# Designing an antibody Fv against YmgB/AriR

The target was the biofilm development protein YmgB/AriR from Enterobacterales, possibly a single domain of it.

Target sequence: MDKISITSKILNIYNKEQHPTEIEIISLISALGNIKNDAAVEIILKTYEQSNKTSGIRIATITALSHCCD

Starting Fv, with heavy chain (HC) and light chain (LC) each numbered sequentially: VH: QVQLEQSGAEVKKPGSSVKVSCKASGPGLGSPLISWVRQAPGQGLEWMGRIVGLIGITNYAQKFQGRVTFTADKSTATSYMELRSLKSEDTAVYYCARYDFDFGSGLKQVWGLGTTVTVSS VL: DIVMTQSPLSLPVIPGEPASISCRSSQSLLDSDGINFLDWYLQKPGQSPQLLIYLASNRASGVPDRFSGSGSGTDFTLTISRVEAEDVGVYYCLQTLNNPNRTFGGGTKLEIK

In silico complex, binder last:
Amino acid sequence: MDKISITSKILNIYNKEQHPTEIEIISLISALGNIKNDAAVEIILKTYEQSNKTSGIRIATITALSHCCD
Amino acid sequence: QVQLEQSGAEVKKPGSSVKVSCKASGPGLGSPLISWVRQAPGQGLEWMGRIVGLIGITNYAQKFQGRVTFTADKSTATSYMELRSLKSEDTAVYYCARYDFDFGSGLKQVWGLGTTVTVSS
Amino acid sequence: DIVMTQSPLSLPVIPGEPASISCRSSQSLLDSDGINFLDWYLQKPGQSPQLLIYLASNRASGVPDRFSGSGSGTDFTLTISRVEAEDVGVYYCLQTLNNPNRTFGGGTKLEIK
């Protein structure tokens, strides 16, 4: 998937989406981890803060942070 | 809004170390990305590095590699910057900054007021 | 290191008039994904720095819309469409492409004439 296209989808989801699925969020977080800029990192961190304790989203955010920040 | 409170001014001798604290207070603290920036008297800004507190990953500017350590303590919402083997050219105001992201309003930063470190013999 | 060069060093302005500040990098800040890794900061007299623009053209939350960023690659511009008295201070660009060795420009002092 085109990284620019992924960025546009992330912005659309966070700005307009009311109820993105867990799978959609996980996919977007993985894409953010590949972008490797501070704005992407902050979006991942905020998503972690707002997720449930045991959700797959929390695992995905930690994995993405490990990937982007080495 | 989150606020960052930094520790007070320090006067140090060459060869010693300084540890500056940066404590967050207010709503939505989390485990943020913390950046450290310094400014020598009458000079511009110099980026020192960052820490992603949630996972403890640090990135230090090459100039400071080996002399600086960033740490974060989630339980106290406090981040630390320790600079060792101080020299007179390390005299500066040291700032911490954190990013904050709100899904409705976007990305912003919050900065501490700075900690003056003076290194003199 | 990526060298960041700002111009002018000092910019006297009349309130109500536009202002432009230039930042040039010694190498391209445009990555393979089409993202420009350039931020703009303002440090008002006696204050800590504040983020104005991130990734070349995105205004940080709470920043007035009279501030805009433009440019790509090696040449970037911060534009203030109508300068106000509270806009005085030193403006810095920061490249973030080289993650461990991010570098600020030397600064541009905006002053009221």

All structures and binding effects described here, however plausible, were computed and not measured.

## HC L54Y and HC Y99N

Together, HC L54Y in CDR-H2 and HC Y99N in CDR-H3 were predicted to be unfavorable for binding. Neither this mutant nor the starting design docked convincingly, so contacts could not explain the loss. The starting design remained the template, meaning the best design so far, on which each new mutant was built.

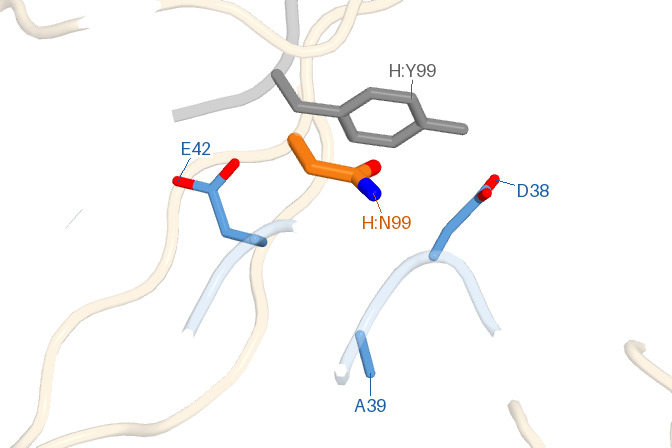
HC Y99N near target Asp38, Ala39 and Glu42, with the old side chain gray, the new one orange and target residues blue. Here and below, any dashes link polar atoms that lie close in one sampled model; the text goes by what most predictions agree on, which may be fewer bonds.

## HC V52I and LC L97Y

HC V52I with LC L97Y was expected to leave the complex essentially unchanged. A pose did emerge, with the slightly longer HC Ile52 in CDR-H2 resting on target Leu45 and Cys69, while LC Tyr97 in CDR-L3 found no consistent partner. Neither mutation was kept.

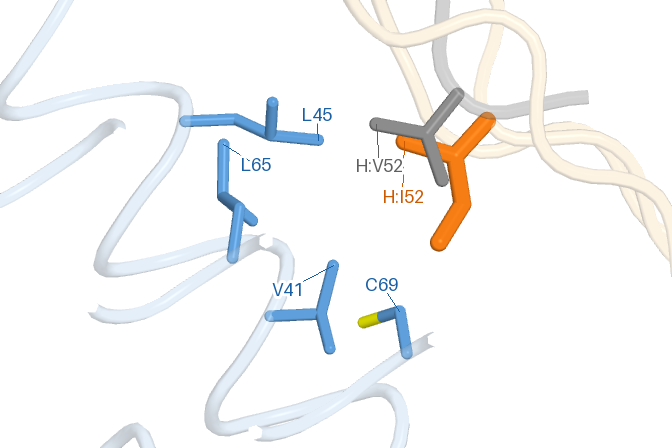
HC V52I near target Val41, Leu45, Leu65 and Cys69.

## HC G30K and HC I57Y

Carrying HC G30K and HC I57Y, the binder formed a modelled interaction that roughly matched the template's. HC Tyr57 in CDR-H2 lay against target Cys69, whereas HC Lys30 in CDR-H1 made no lasting contact. The template stayed as it was.

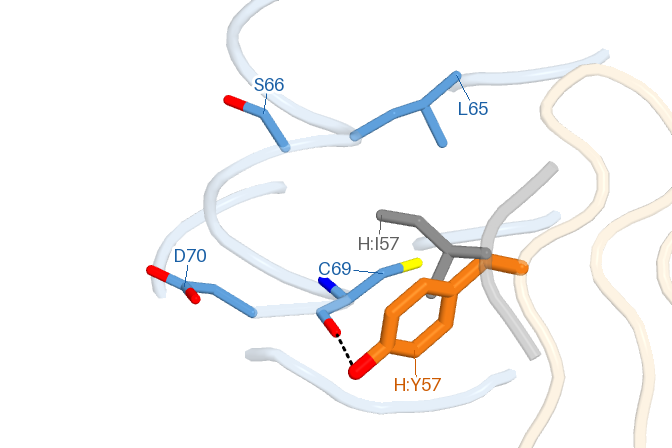
HC I57Y near target Leu65, Ser66, Cys69 and Asp70.

## HC Y99K

The HC Y99K mutant was judged worse than the template in predicted binding. With no reliable pose for either, the cause was unclear, but this single mutation showed that lysine was a poor substitute for the aromatic ring.

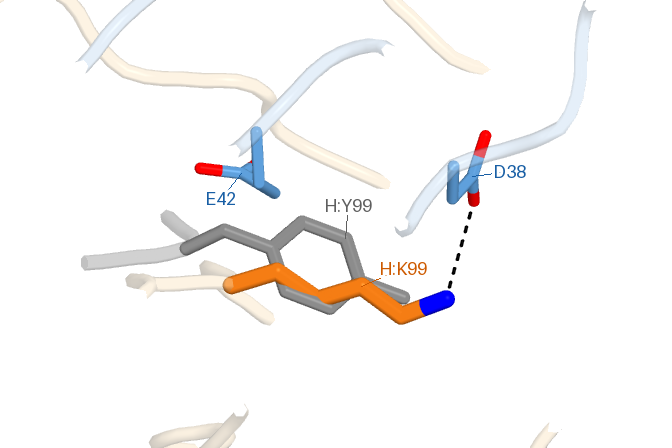
HC Y99K near target Asp38 and Glu42.

## HC R50T and HC L54P

HC R50T and HC L54P, both in CDR-H2, weakened predicted binding. One removed a positive charge and the other constrained the backbone, but without a trustworthy pose neither could be singled out.

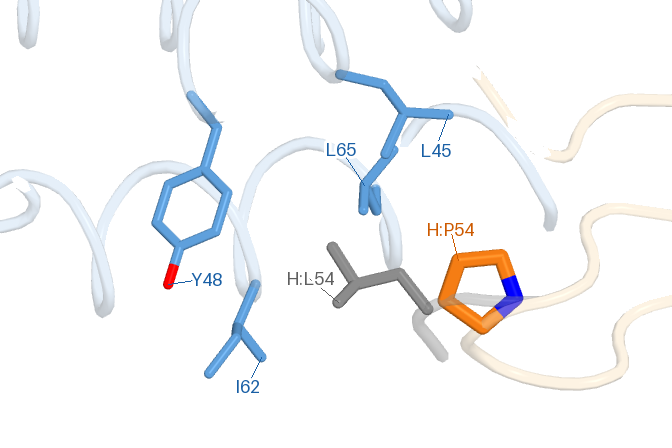
HC L54P near target Leu45, Tyr48, Ile62 and Leu65.

## HC F103E and LC I35H

For HC F103E with LC I35H, the binding outlook was likely neutral. Both replaced hydrophobic side chains with polar ones, in CDR-H3 and CDR-L1 respectively. Docking remained uncertain, so the tie said little about either site, and the pair was dropped.

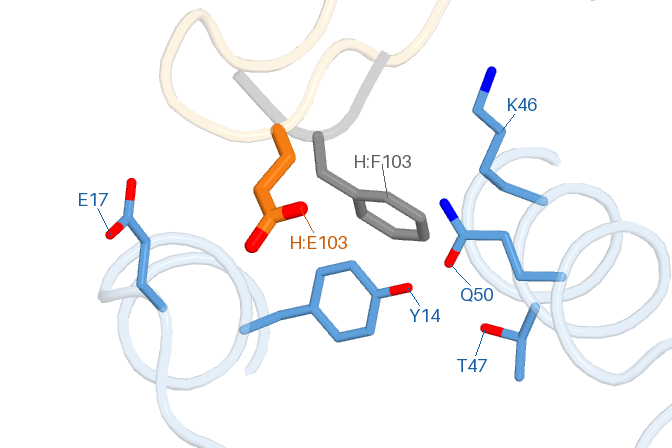
HC F103E near target Tyr14, Glu17, Lys46, Thr47 and Gln50.

## HC L54V

HC L54V was predicted to be neutral for binding. Valine shortened the side chain while keeping it aliphatic, but no credible pose appeared, and leucine was retained.

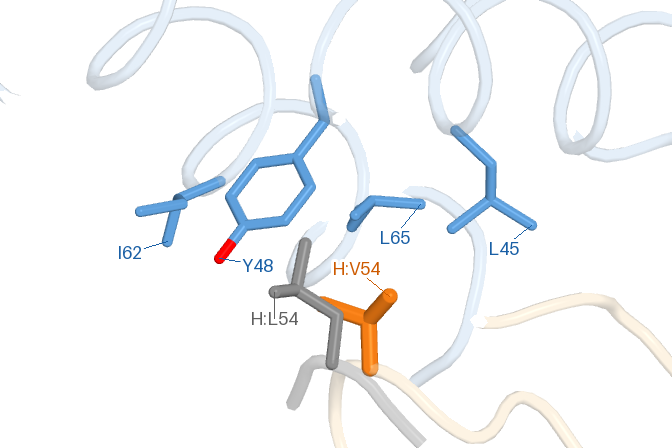
HC L54V near target Leu45, Tyr48, Ile62 and Leu65.

## HC L33Q

HC L33Q was expected to strengthen the complex. Where the template had no settled pose, HC Gln33 in CDR-H1 now hydrogen-bonded to target Glu42 and the backbone of Asp38, and leaned on Val41. Leucine's side chain cannot form hydrogen bonds, so the amide probably helped anchor the antibody on this acidic stretch of helix. This mutant became the template.

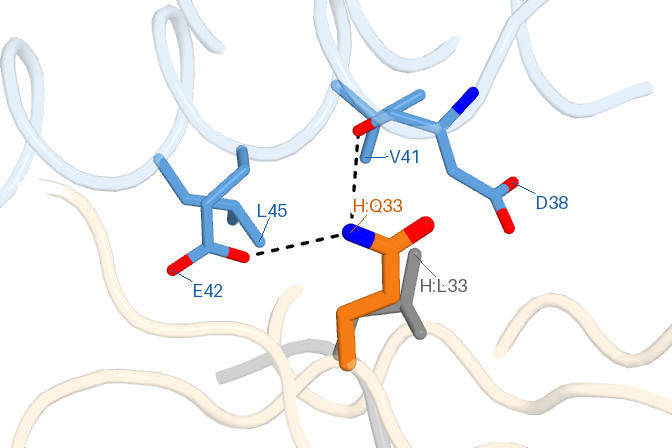
HC L33Q near target Asp38, Val41, Glu42 and Leu45.

## LC F37L

With LC F37L in CDR-L1, the binder's predicted interaction was about as strong as the template's. LC Phe37 had packed against Asn37 in a target loop, which leucine only grazed. That packing apparently contributed little, and the mutation was not adopted.

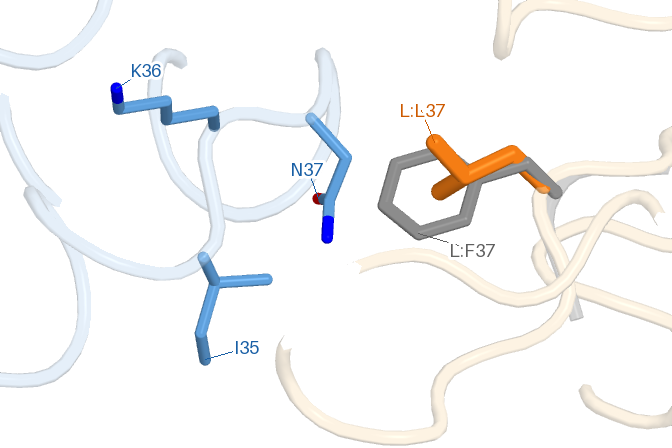
LC F37L near target Ile35, Lys36 and Asn37.

## LC L55F

Predicted binding of the LC L55F mutant was judged worse. LC Leu55 in CDR-L2 had also rested on target Asn37, but with phenylalanine the pose became unreliable. The larger, rigid ring may not have fitted beside that loop, and leucine stayed.

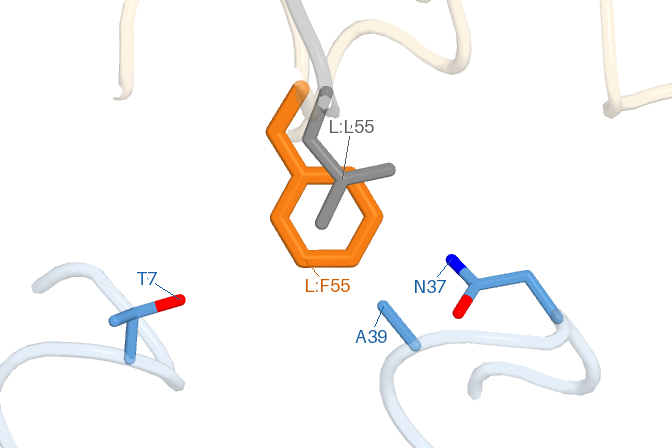
LC L55F near target Thr7, Asn37 and Ala39.

## HC L54K and HC I55S

HC L54K with HC I55S weakened modelled binding. In the template, HC Leu54 packed against target Leu45 and Tyr48, and HC Ile55 against target Leu65. With a charged and a small polar residue in their places, the pose was no longer dependable. This hydrophobic patch probably needed nonpolar partners, although the two mutations were not separated.

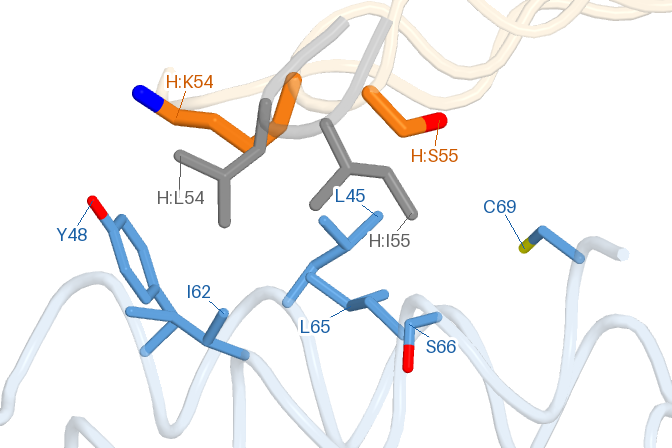
HC L54K and HC I55S near target Leu45, Tyr48, Ile62, Leu65, Ser66 and Cys69.

## HC Y99K and LC D33S

The binding outlook for HC Y99K with LC D33S was likely negative. HC Tyr99 had hydrogen-bonded to target Asp38 and packed against both Asp38 and Glu42. Lysine kept the packing and formed a salt bridge with Asp38, while LC residue 33 in CDR-L1 merely traded a faint contact with target Lys3 for one with Ile6.

Elsewhere, HC Gln33 lost its bond to the target Asp38 backbone, HC Val52 left target Leu45, and HC Phe101 stopped packing on target Lys46. Since HC Y99K had also fared worse alone, it was the likelier cause: a complementary charge did not seem to replace the ring. The template was unchanged.

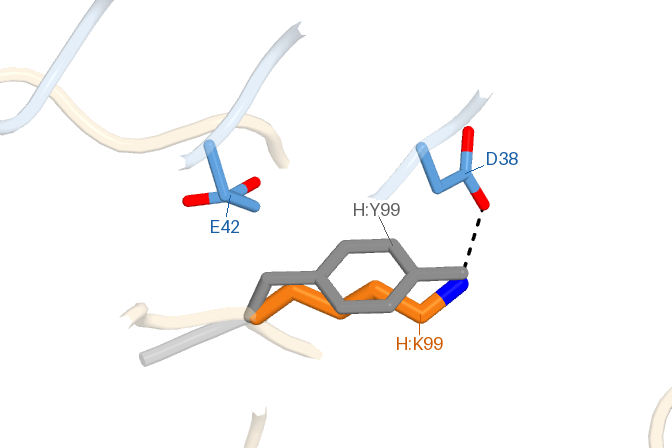
HC Y99K near target Asp38 and Glu42.

## LC D33K

LC D33K was computed to be neutral for binding. The aspartate had only brushed target Lys3, whereas lysine packed against target Asn34. That even a charge reversal made little difference suggested a tolerant, peripheral site. The mutation was not kept.

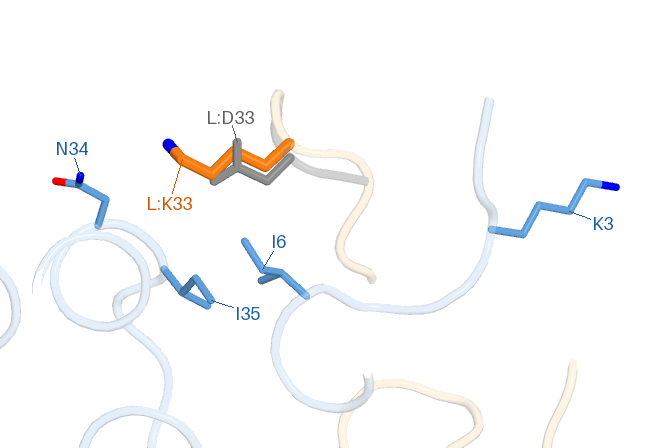
LC D33K near target Lys3, Ile6, Asn34 and Ile35.

## HC I57G and LC D33N

HC I57G with LC D33N was expected to strengthen the complex. Removing the side chain at HC 57 reduced its packing on target Cys69 to a glancing contact. LC Asn33 lightly touched target Asn34 and Ile35 as well as Lys3. These small changes did not clearly explain the gain, though glycine may have let CDR-H2 settle differently. Both mutations entered the template.

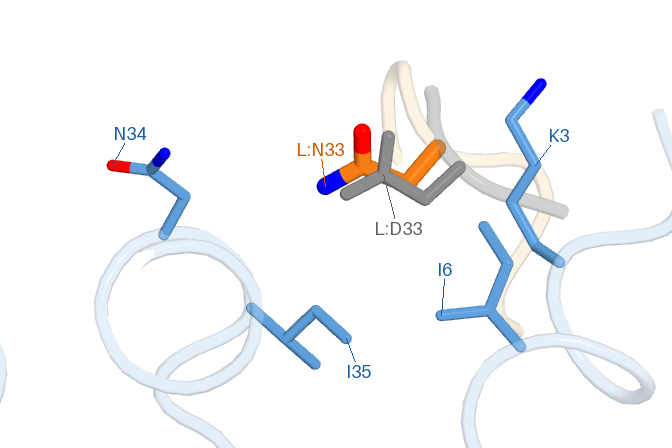
LC D33N near target Lys3, Ile6, Asn34 and Ile35.

## LC I35Y and LC F37S

Carrying LC I35Y and LC F37S, the binder formed a predicted interaction far stronger than the template's. LC Tyr35 packed on target Ile35, as isoleucine had, while LC Ser37 gave up the contact with target Asn37.

The heavy chain's contacts changed too. HC Val52 and Leu54 gained target Leu65, and HC Asn59 gained target Cys69. Meanwhile, HC Leu54 lost target Ile62, HC Ile55 lost target Cys69, and HC Phe101 lost target Glu42. Redistributing bulk in CDR-L1 may thus have seated CDR-H2 better on the hydrophobic patch. Neither mutation could be credited alone, and both were carried forward.

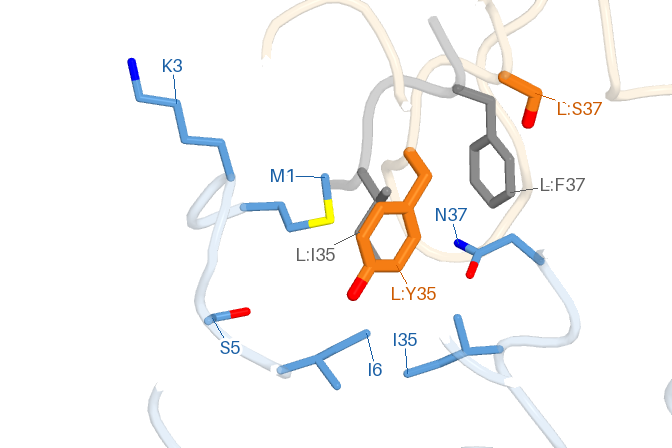
LC I35Y and LC F37S near target Met1, Lys3, Ser5, Ile6, Ile35 and Asn37.

## HC Y99W and LC D31S

The mutant combining HC Y99W and LC D31S was judged worse in predicted binding. HC Trp99 packed on target Asp38, Ala39 and Glu42 but lacked tyrosine's hydrogen bond to Asp38. In CDR-L1, serine lost the slight contact that LC Asp31 had made with target Ile35.

The pose shifted. New hydrogen bonds joined HC Ser35 to target Asp38, and LC Asp39 and Thr96 to target Asn37. However, HC Val52 and Leu54 came off target Leu65, and HC Ile55 off target Ile62. The polar gains apparently failed to repay the lost packing, and the template stood.

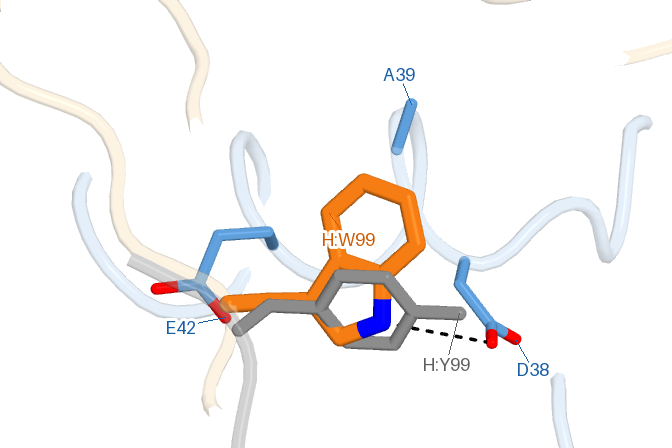
HC Y99W near target Asp38, Ala39 and Glu42.

## LC D31N

LC D31N greatly weakened predicted binding. Aspartate had skimmed target Ile35 and asparagine skimmed Asn34 and Ile35, too small a difference to explain the result. Hydrogen bonds formed from HC Ser35 to target Asp38 and from LC Asn33 to the backbone of target Ala31, and HC Ile55 reached target Cys69.

Yet HC Val52, Leu54 and Ile55 lost the same contacts with target Leu65 and Ile62 as in the mutant containing LC D31S. LC Asp31 may therefore have supported the docking orientation indirectly, and it was retained.

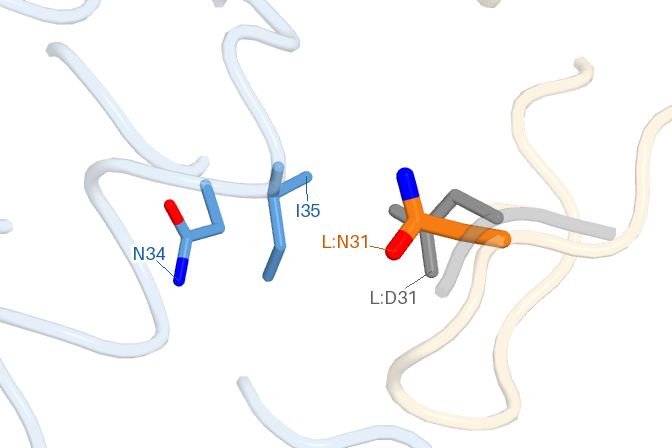
LC D31N near target Asn34 and Ile35, with the old binder laid onto the new pose.

## The best design and what the predictions favored

The best design carried HC L33Q, HC I57G, LC D33N, LC I35Y and LC F37S. Its predicted binding was far better than that of the starting design, and its interface was modelled with moderate confidence.

Final sequence: VH: QVQLEQSGAEVKKPGSSVKVSCKASGPGLGSPQISWVRQAPGQGLEWMGRIVGLIGGTNYAQKFQGRVTFTADKSTATSYMELRSLKSEDTAVYYCARYDFDFGSGLKQVWGLGTTVTVSS VL: DIVMTQSPLSLPVIPGEPASISCRSSQSLLDSNGYNSLDWYLQKPGQSPQLLIYLASNRASGVPDRFSGSGSGTDFTLTISRVEAEDVGVYYCLQTLNNPNRTFGGGTKLEIK

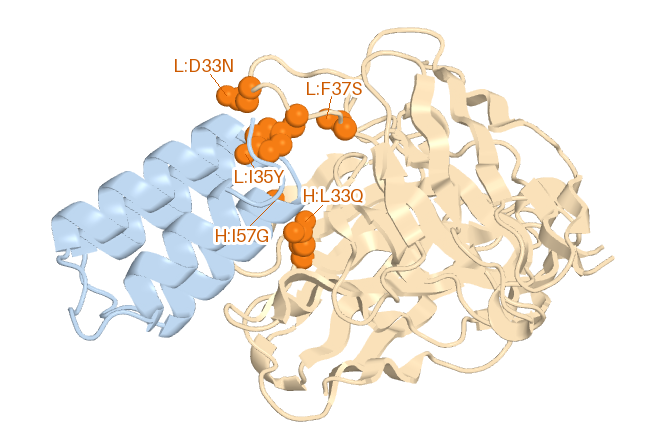
The whole final complex, with the target pale blue, the binder pale orange and side chains that differ from the start as orange spheres.

The predictions favored polar partners for the target's acidic Asp38 and Glu42: an amide at HC 33 and tyrosine at HC 99 for hydrogen bonds, with HC Arg50 and LC Arg102 forming salt bridges to Asp38.

On the hydrophobic patch of target Leu45, Tyr48, Ile62, Leu65 and Cys69, they favored aliphatic HC Val52, Leu54 and Ile55, with HC Asn59 bonding to the Cys69 backbone. CDR-H3 added further nonpolar cover, though its importance was not isolated: HC Phe101 on target Ile43 and Lys46, HC Phe103 on target Ile10, Tyr14, Lys46 and Gln50, and HC Leu107 on target Ala39 and Glu42.

Along target Asn34 to Asn37, the preferred light chain had Asn33 bonding to the target Asn34 backbone, Tyr35 on target Ile35 paired with a small Ser37, and Leu55 on target Asn37.

The predictions argued against replacing HC Tyr99 or LC Asp31, putting phenylalanine at LC 55, or making HC 54 and 55 both polar. They also disfavored mutants that gained salt bridges or hydrogen bonds while losing CDR-H2 packing on the hydrophobic patch.